# Design review: a minibinder against an archaeal RelE/ParE family toxin

Target, a type II toxin-antitoxin system RelE/ParE family toxin from Archaea: MFTVSIKRKAFRKLEELDERRRQLVREIIVLLKDDPVPFKRADVTKLAGYQDTYRIRVGQLRIVYSVSWKERKITIHYIGPREKAYE

Starting minibinder, 91 residues: NLVEKMARLLELIAQLDPDAKRMLASPVRSIERGELGDEGIMDVIRSMLRIADLDPADFEEDMKELFKAGKPDAFAQKVIEKVKEKIRNKQ

Modelled complex:
């Protein structure tokens, strides 16, 4: 399974979410540990211009994460109810 | 060789799902550059199997055996044959 880390800014945003939205994010993290690019099971977009970086939409939330295949590690960079596109 | 097999596999799964290239071209390039060890390569193959609607659990024993034997390209060829069967059955 992949390990998951959450950058400090994203973690603070996670703590600000209501319980329902926090639970949705936890479910996505469980999915990513098993299937790091789960575009058959979730609304995943590959972000152009960034190496191995993806965005998942869950209702109003967007989760931006990167995959290190070498380290078997996922890093969550952003969690938010609103999104500005980053290229 | 393994590099050729991985590139061919990506092209084949793109026939089943065109998004596969967008999602996995980068880790395939990492394999081409020799940047991934066996575990990373197996993880990429697991993702490719899922895209092809094949369960990685059905392949784990053969995959681990052939990688341990130093024959990862032979395993990749087995997957290529399974994906070709999926493509034929969709036509």
């Amino acid at each position: 399974m992949f390990t998951v880390s959450i950058k400090r800014k994203a973690f603070r945003k996670l703590e600000e979410l209501d319980e329902r939205r926090r639970q949705l994010v936890r479910e996505i993290i469980v999915l990513l540990k098993d299937d790091p690019v789960p575009f058959k099971r979730a609304d995943v977009t590959k972000l152009a211009g960034y190496q191995d970086t993806y965005r998942i939409r869950v209702g109003q939330l967007r989760i931006v994460y990167s995959v290190s295949w070498k380290e078997r590690k996922i890093t969550i960079h952003y969690i938010g109810p609103r999104e500005k596109a980053y290229e | 060789n393994l590099v050729e097999k991985m590139a061919r596999l990506l092209e084949l799964i793109a026939q089943l799902d065109p998004d596969a290239k967008r999602m996995l071209a980068s880790p395939v390039r990492s394999i081409e550059r020799g940047e991934l060890g066996d575990e990373g390569i197996m993880d990429v193959i697991r993702s490719m199997l899922r895209i092809a609607d094949l369960d990685p659990a059905d392949f784990e024993e053969d995959m681990k055996e052939l990688f341990k034997a130093g024959k990862p390209d032979a395993f990749a060829q087995k997957v290529i044959e399974k994906v070709k069967e999926k493509i034929r059955n969709k036509q």

The site on the target combines the hydrophobic side chains of F2, V37, F39, Y54 and W69 with acidic D34, D35 and D52 and basic K40, R41, K46, K70 and R72. The binder meets it with helices 2 and 3 and nearby loops. All structures and outcomes here come from computation, and none has been checked in the laboratory. Each design is made from, and compared with, the best one so far, called the incumbent.

## 1. L36→D

L36→D is predicted to impair binding severely. In the incumbent, this loop leucine rests against target W69 and K70; with aspartate, the model cannot place the binder reliably. A short, charged side chain is probably a poor substitute for hydrocarbon beside the tryptophan ring.

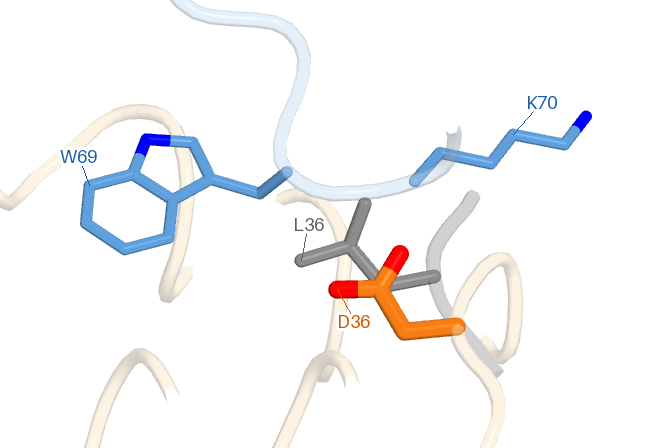
L36→D beside target W69 and K70, with the old side chain gray, the new one orange and target residues blue. In every panel, a dashed line is a polar contact in that particular model; the discussion ignores those that don't recur across predictions.

## 2. M23→I

M23→I is predicted to be neutral and is not kept. On helix 2, methionine reaches target V37, F39, V44, T45 and Y54. The shorter, branched isoleucine retains only V37, F39 and the backbone hydrogen bond to Y54. Elsewhere, binder I51 loses target F39, while binder D53 gains a salt bridge to target K40 that may offset the losses.

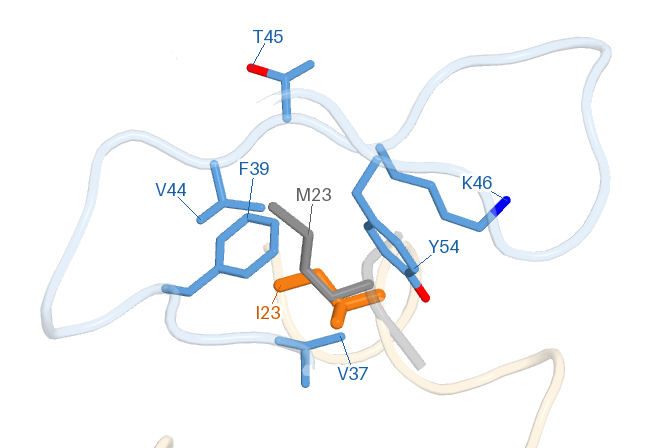
M23→I among target V37, F39, V44, T45, K46 and Y54.

## 3. E35→D

With E35→D, predicted binding is essentially unchanged, and the incumbent stays. Either acid only grazes target K70 from the binder's loop, so shortening the side chain appears to disturb little.

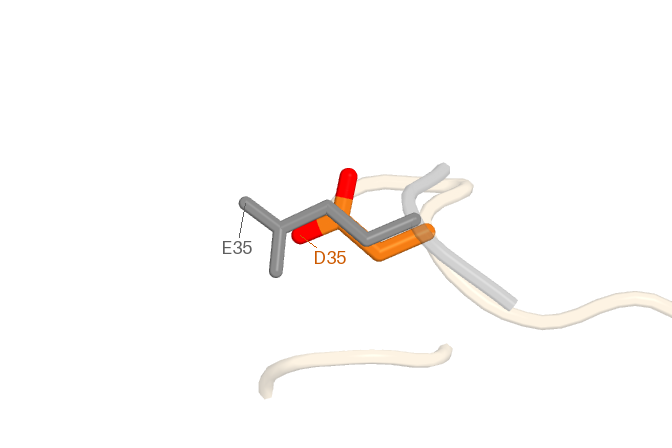
E35→D, with no target residue near enough to be drawn.

## 4. D19→L/D43→N

The D19→L/D43→N design is less likely to bind, by the model. Leucine keeps the contact with target F39. On helix 3, asparagine still lies against target F2 and W69 but lacks aspartate's salt bridge to target R72. Removing a negative charge beside that arginine is a plausible cost, though the two edits cannot be separated.

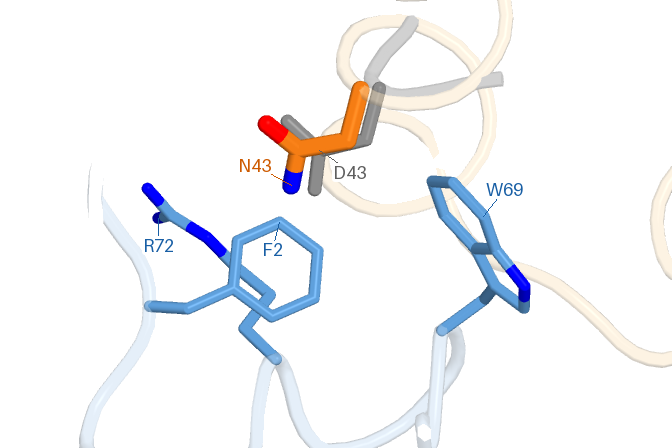
D43→N with target F2, W69 and R72.

## 5. R50→E

R50→E is predicted to be strongly deleterious. From helix 3, arginine forms a salt bridge with target D34, hydrogen-bonds to its backbone and contacts target D35. The variant has no dependable docked arrangement. Glutamate cannot donate that hydrogen bond and would presumably be repelled by both aspartates, despite the nearby positive charge of target R41.

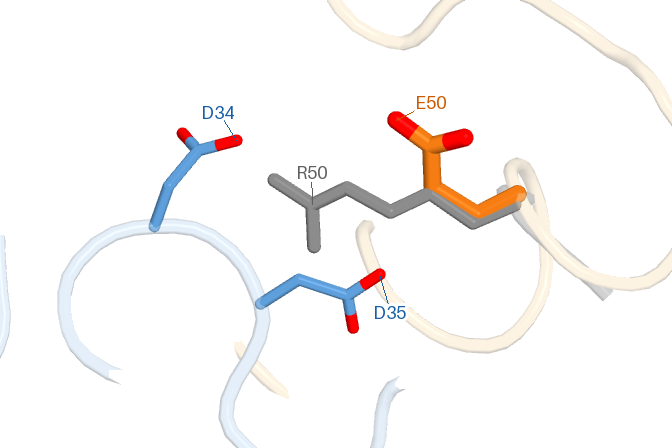
R50→E laid onto the incumbent's pose, beside target D34 and D35.

## 6. D19→R

D19→R is predicted to improve binding, and this design becomes the incumbent. Both residues contact target F39 from helix 2, but arginine's long chain and flat guanidinium group may suit the aromatic ring better. The gain comes even though it puts a positive charge near target K40.

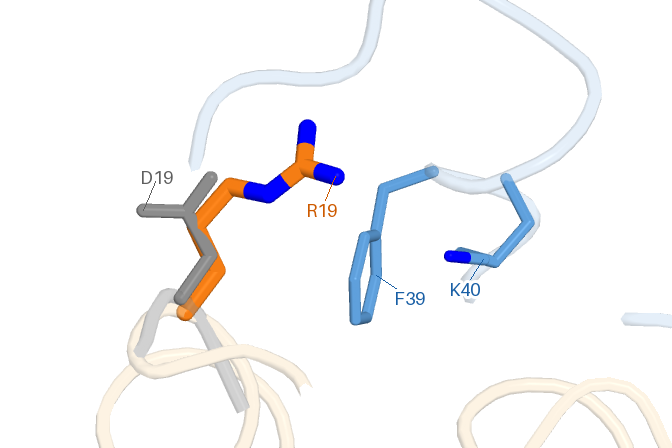
D19→R with target F39 and K40.

## 7. R22→F

R22→F makes binding less likely, by the model. Arginine and phenylalanine both lie against target K46, so the contacts do not explain the decline.

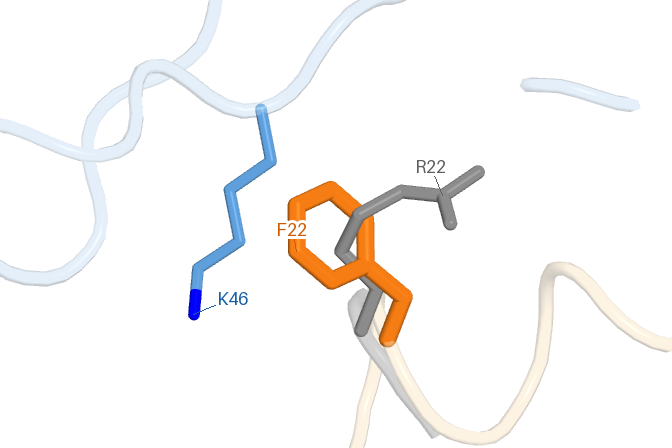
R22→F next to target K46.

## 8. P27→N

P27→N is predicted to impair binding. The helix 2 proline sits against target W69, whereas asparagine contacts target K46 and A48 and hydrogen-bonds to their backbone. These new polar bonds apparently fail to make up for the fit of a compact, nonpolar ring against tryptophan.

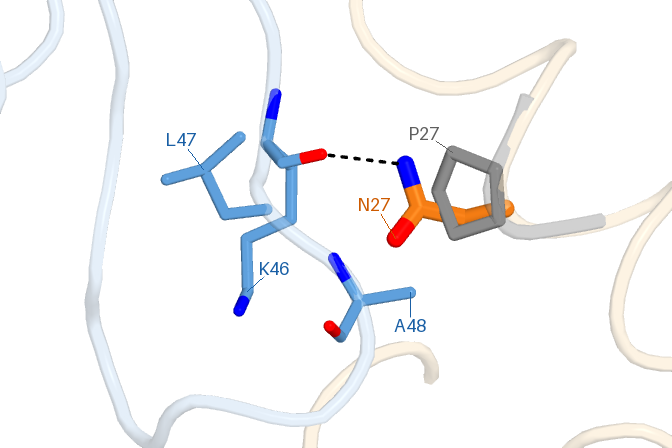
P27→N near target K46, L47 and A48, with the old binder laid onto the new pose.

## 9. S47→Y/R50→W

Together, S47→Y/R50→W are predicted to be highly deleterious. Where serine only skims the surface, tyrosine contacts target D35, P36, V37 and W69 and adds hydrogen bonds. Tryptophan, however, hardly reaches target D34, giving up arginine's hydrogen bond and its salt bridges, which in this incumbent involve both D34 and D35. That loss may outweigh the added packing, but the tyrosine's own effect is unknown.

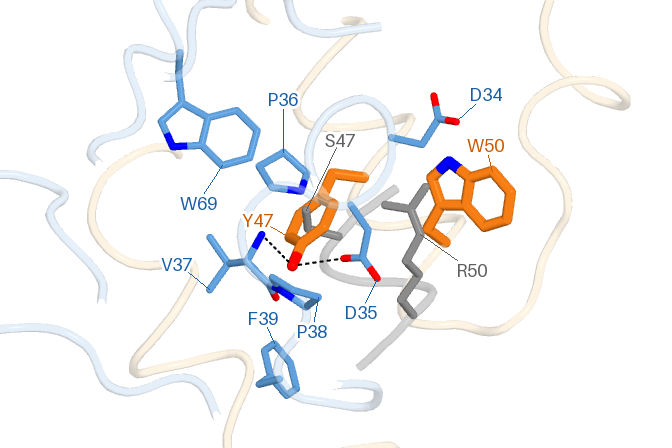
S47→Y/R50→W with target D34 through F39 and W69.

## 10. R19→M/R50→E

By the model, R19→M/R50→E is far less likely to bind. It replaces the arginines that face target F39 and the target D34/D35 pair, and no trustworthy complex emerges. R50→E alone does similar damage in design 5, so this says little about methionine at binder position 19.

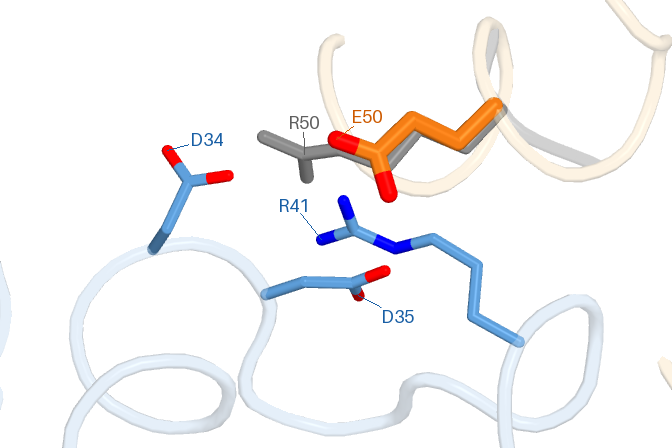
R50→E superimposed on the incumbent's pose, near target D34, D35 and R41.

## 11. P27→M

P27→M is predicted to impair binding sharply. Without the proline that meets target W69, the binder's placement becomes uncertain. Methionine is also nonpolar, which suggests that proline's compact shape or its constraint on the backbone matters beyond hydrophobicity.

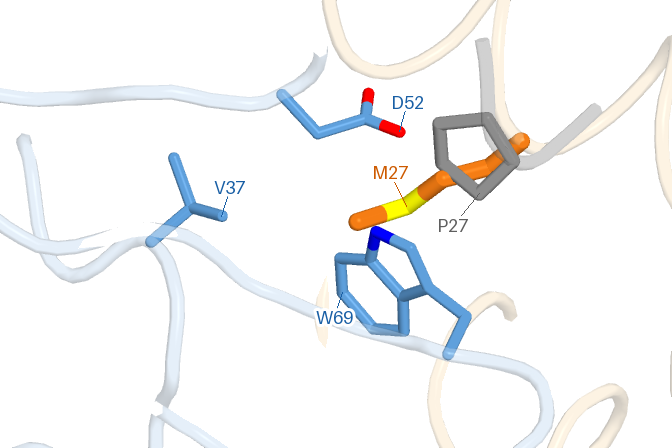
P27→M laid onto the incumbent's pose, with target V37, D52 and W69.

## 12. S26→R/P27→V

The pair S26→R/P27→V is predicted to be severely deleterious. It removes the serine that hydrogen-bonds to target D52 and the proline against target W69, and the model finds no convincing binding mode. Arginine may be too bulky for serine's place, or valine may not reproduce proline's geometry; either edit could be responsible.

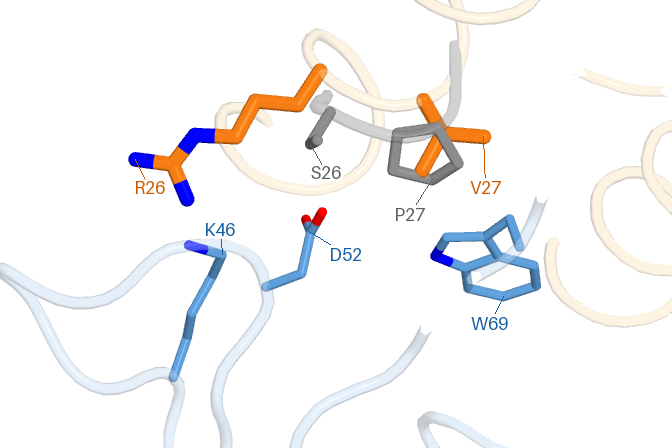
S26→R/P27→V overlaid on the incumbent's pose, with target K46, D52 and W69.

## 13. P27→K

P27→K leaves the design much less likely to bind, by the model. Again the binder cannot be positioned with confidence. A long, flexible, charged side chain offers neither proline's rigidity nor its compact surface against target W69, consistent with a preference for that particular shape.

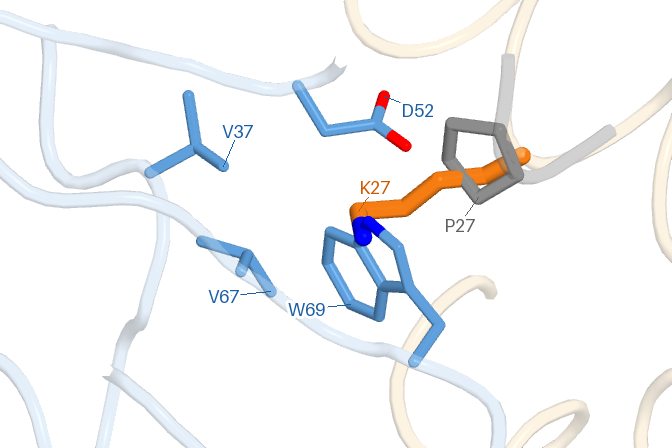
P27→K laid onto the incumbent's pose, among target V37, D52, V67 and W69.

## 14. D43→E/D53→G

D43→E/D53→G is predicted to be neutral, and neither edit is carried forward. Glutamate keeps target F2 and W69, contacts target R72 without the salt bridge, and adds a hydrogen bond to the backbone of target M1. Glycine drops the loop's salt bridge to target K40. Neither bridge seems indispensable, although the new contacts could mask a cost.

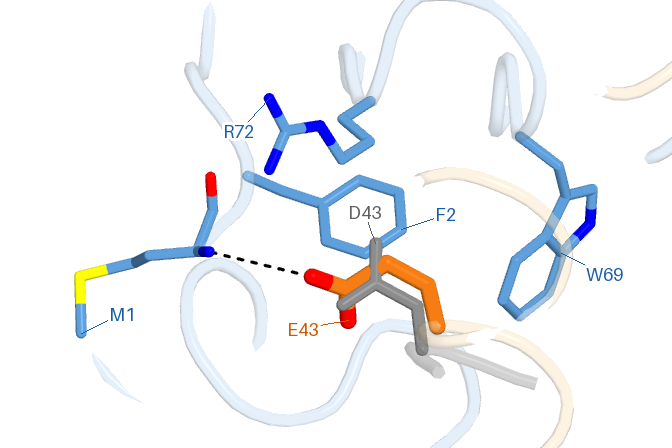
D43→E with target M1, F2, W69 and R72.

## 15. A20→M

A20→M makes little difference to predicted binding, so the incumbent stands. Alanine on helix 2 scarcely reaches target F39. Methionine settles against the ring, but binder I51 loses its contact there, so one hydrophobic contact may simply replace another.

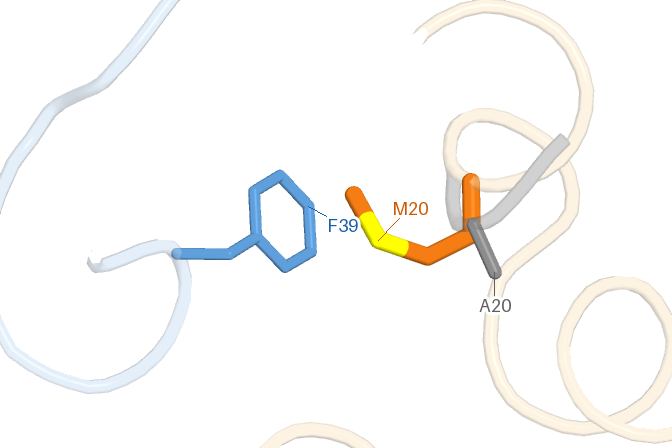
A20→M beside target F39.

## 16. R19→G

R19→G is predicted to impair binding greatly. Glycine retains only a trace of arginine's contact with target F39, and a new hydrogen bond from binder R46 to target Q51 does not rescue the design. Lost coverage of the ring is a likely cause, and glycine may also loosen helix 2.

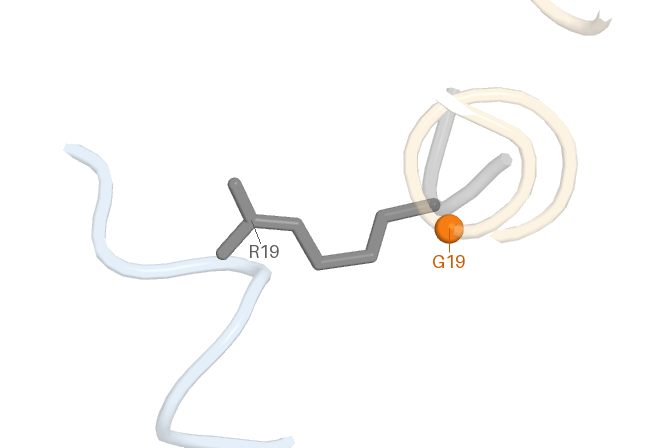
R19→G with the old binder laid onto the new pose and no target residue close enough to draw.

## 17. I51→F

The predicted effect of I51→F is neutral, and isoleucine stays. From helix 3, phenylalanine keeps the contact with target F39 and extends to target V37. Extra hydrophobic bulk here appears to bring no net benefit.

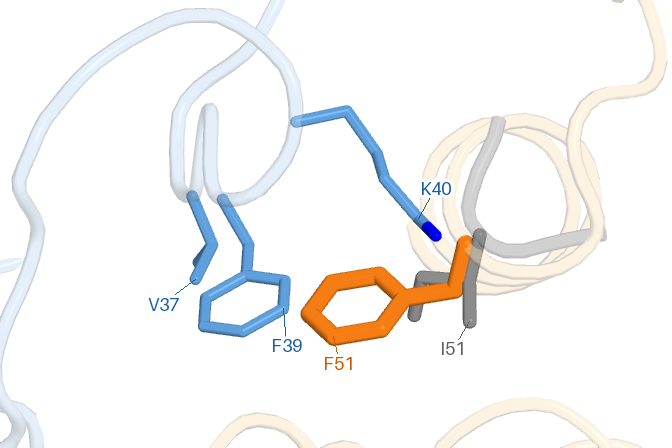
I51→F with target V37, F39 and K40.

## 18. R19→T

With R19→T, binding is far less likely, by the model. Threonine only brushes target F39, and binder M23 loses its contact with target T45. Like glycine, threonine is short and less suited to a helix than arginine, so both reach and helix stability may contribute.

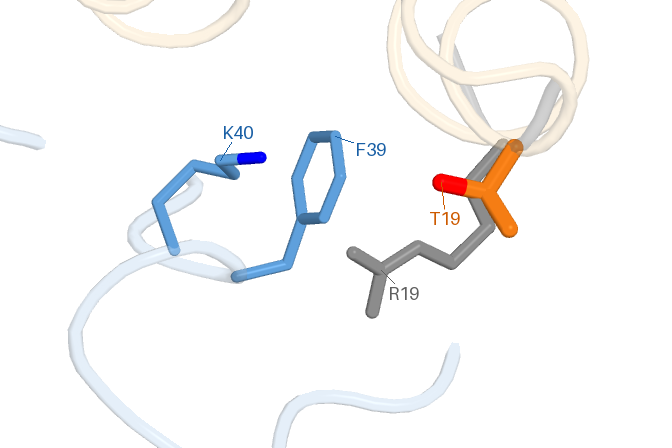
R19→T near target F39 and K40.

## 19. A7→K/I51→A

A7→K/I51→A is predicted to be beneficial, and both edits join the incumbent. Binder position 7, on helix 1, has no persistent target contact before or after, while alanine at 51 still meets target F39. Binder R19 gains a hydrogen bond to the F39 backbone, and binder L24 gains contact with target V37. The smaller side chain may let the helices seat differently, but neither edit is tested alone.

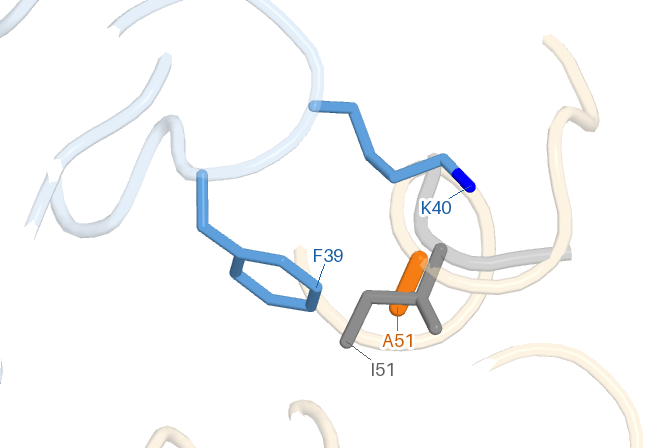
I51→A with target F39 and K40.

## The final design

The best overall is design 19, which carries A7→K/D19→R/I51→A: NLVEKMKRLLELIAQLDPRAKRMLASPVRSIERGELGDEGIMDVIRSMLRAADLDPADFEEDMKELFKAGKPDAFAQKVIEKVKEKIRNKQ

By the model, it is far more likely to bind than the starting design, and its interface is predicted with confidence.

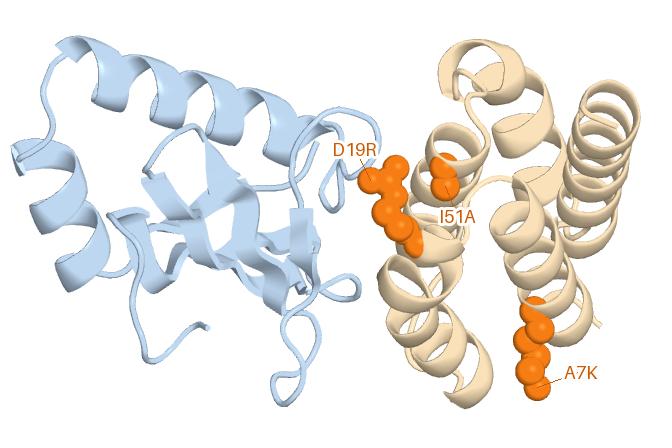
The whole final complex, with the target pale blue, the binder pale orange and the side chains of A7→K/D19→R/I51→A as orange spheres.

## What this target wants

The predictions favor a binder that covers target F39 and W69 and offers a positive charge to target D34 and D35. On the binder, that means a long side chain at 19, with arginine the best tried, against F39; proline at 27 and a hydrophobic residue such as leucine at 36 against W69; and arginine at 50 for the aspartates. They also favor keeping binder R22 and, less certainly, an acid at 43.

Binder positions 20, 23 and 51 tolerate the nonpolar alternatives tried, though added bulk at 20 or 51 brings no predicted gain. The edits to avoid, by the model, are replacing P27, placing an acid at 36 or 50, and shortening 19 to glycine or threonine.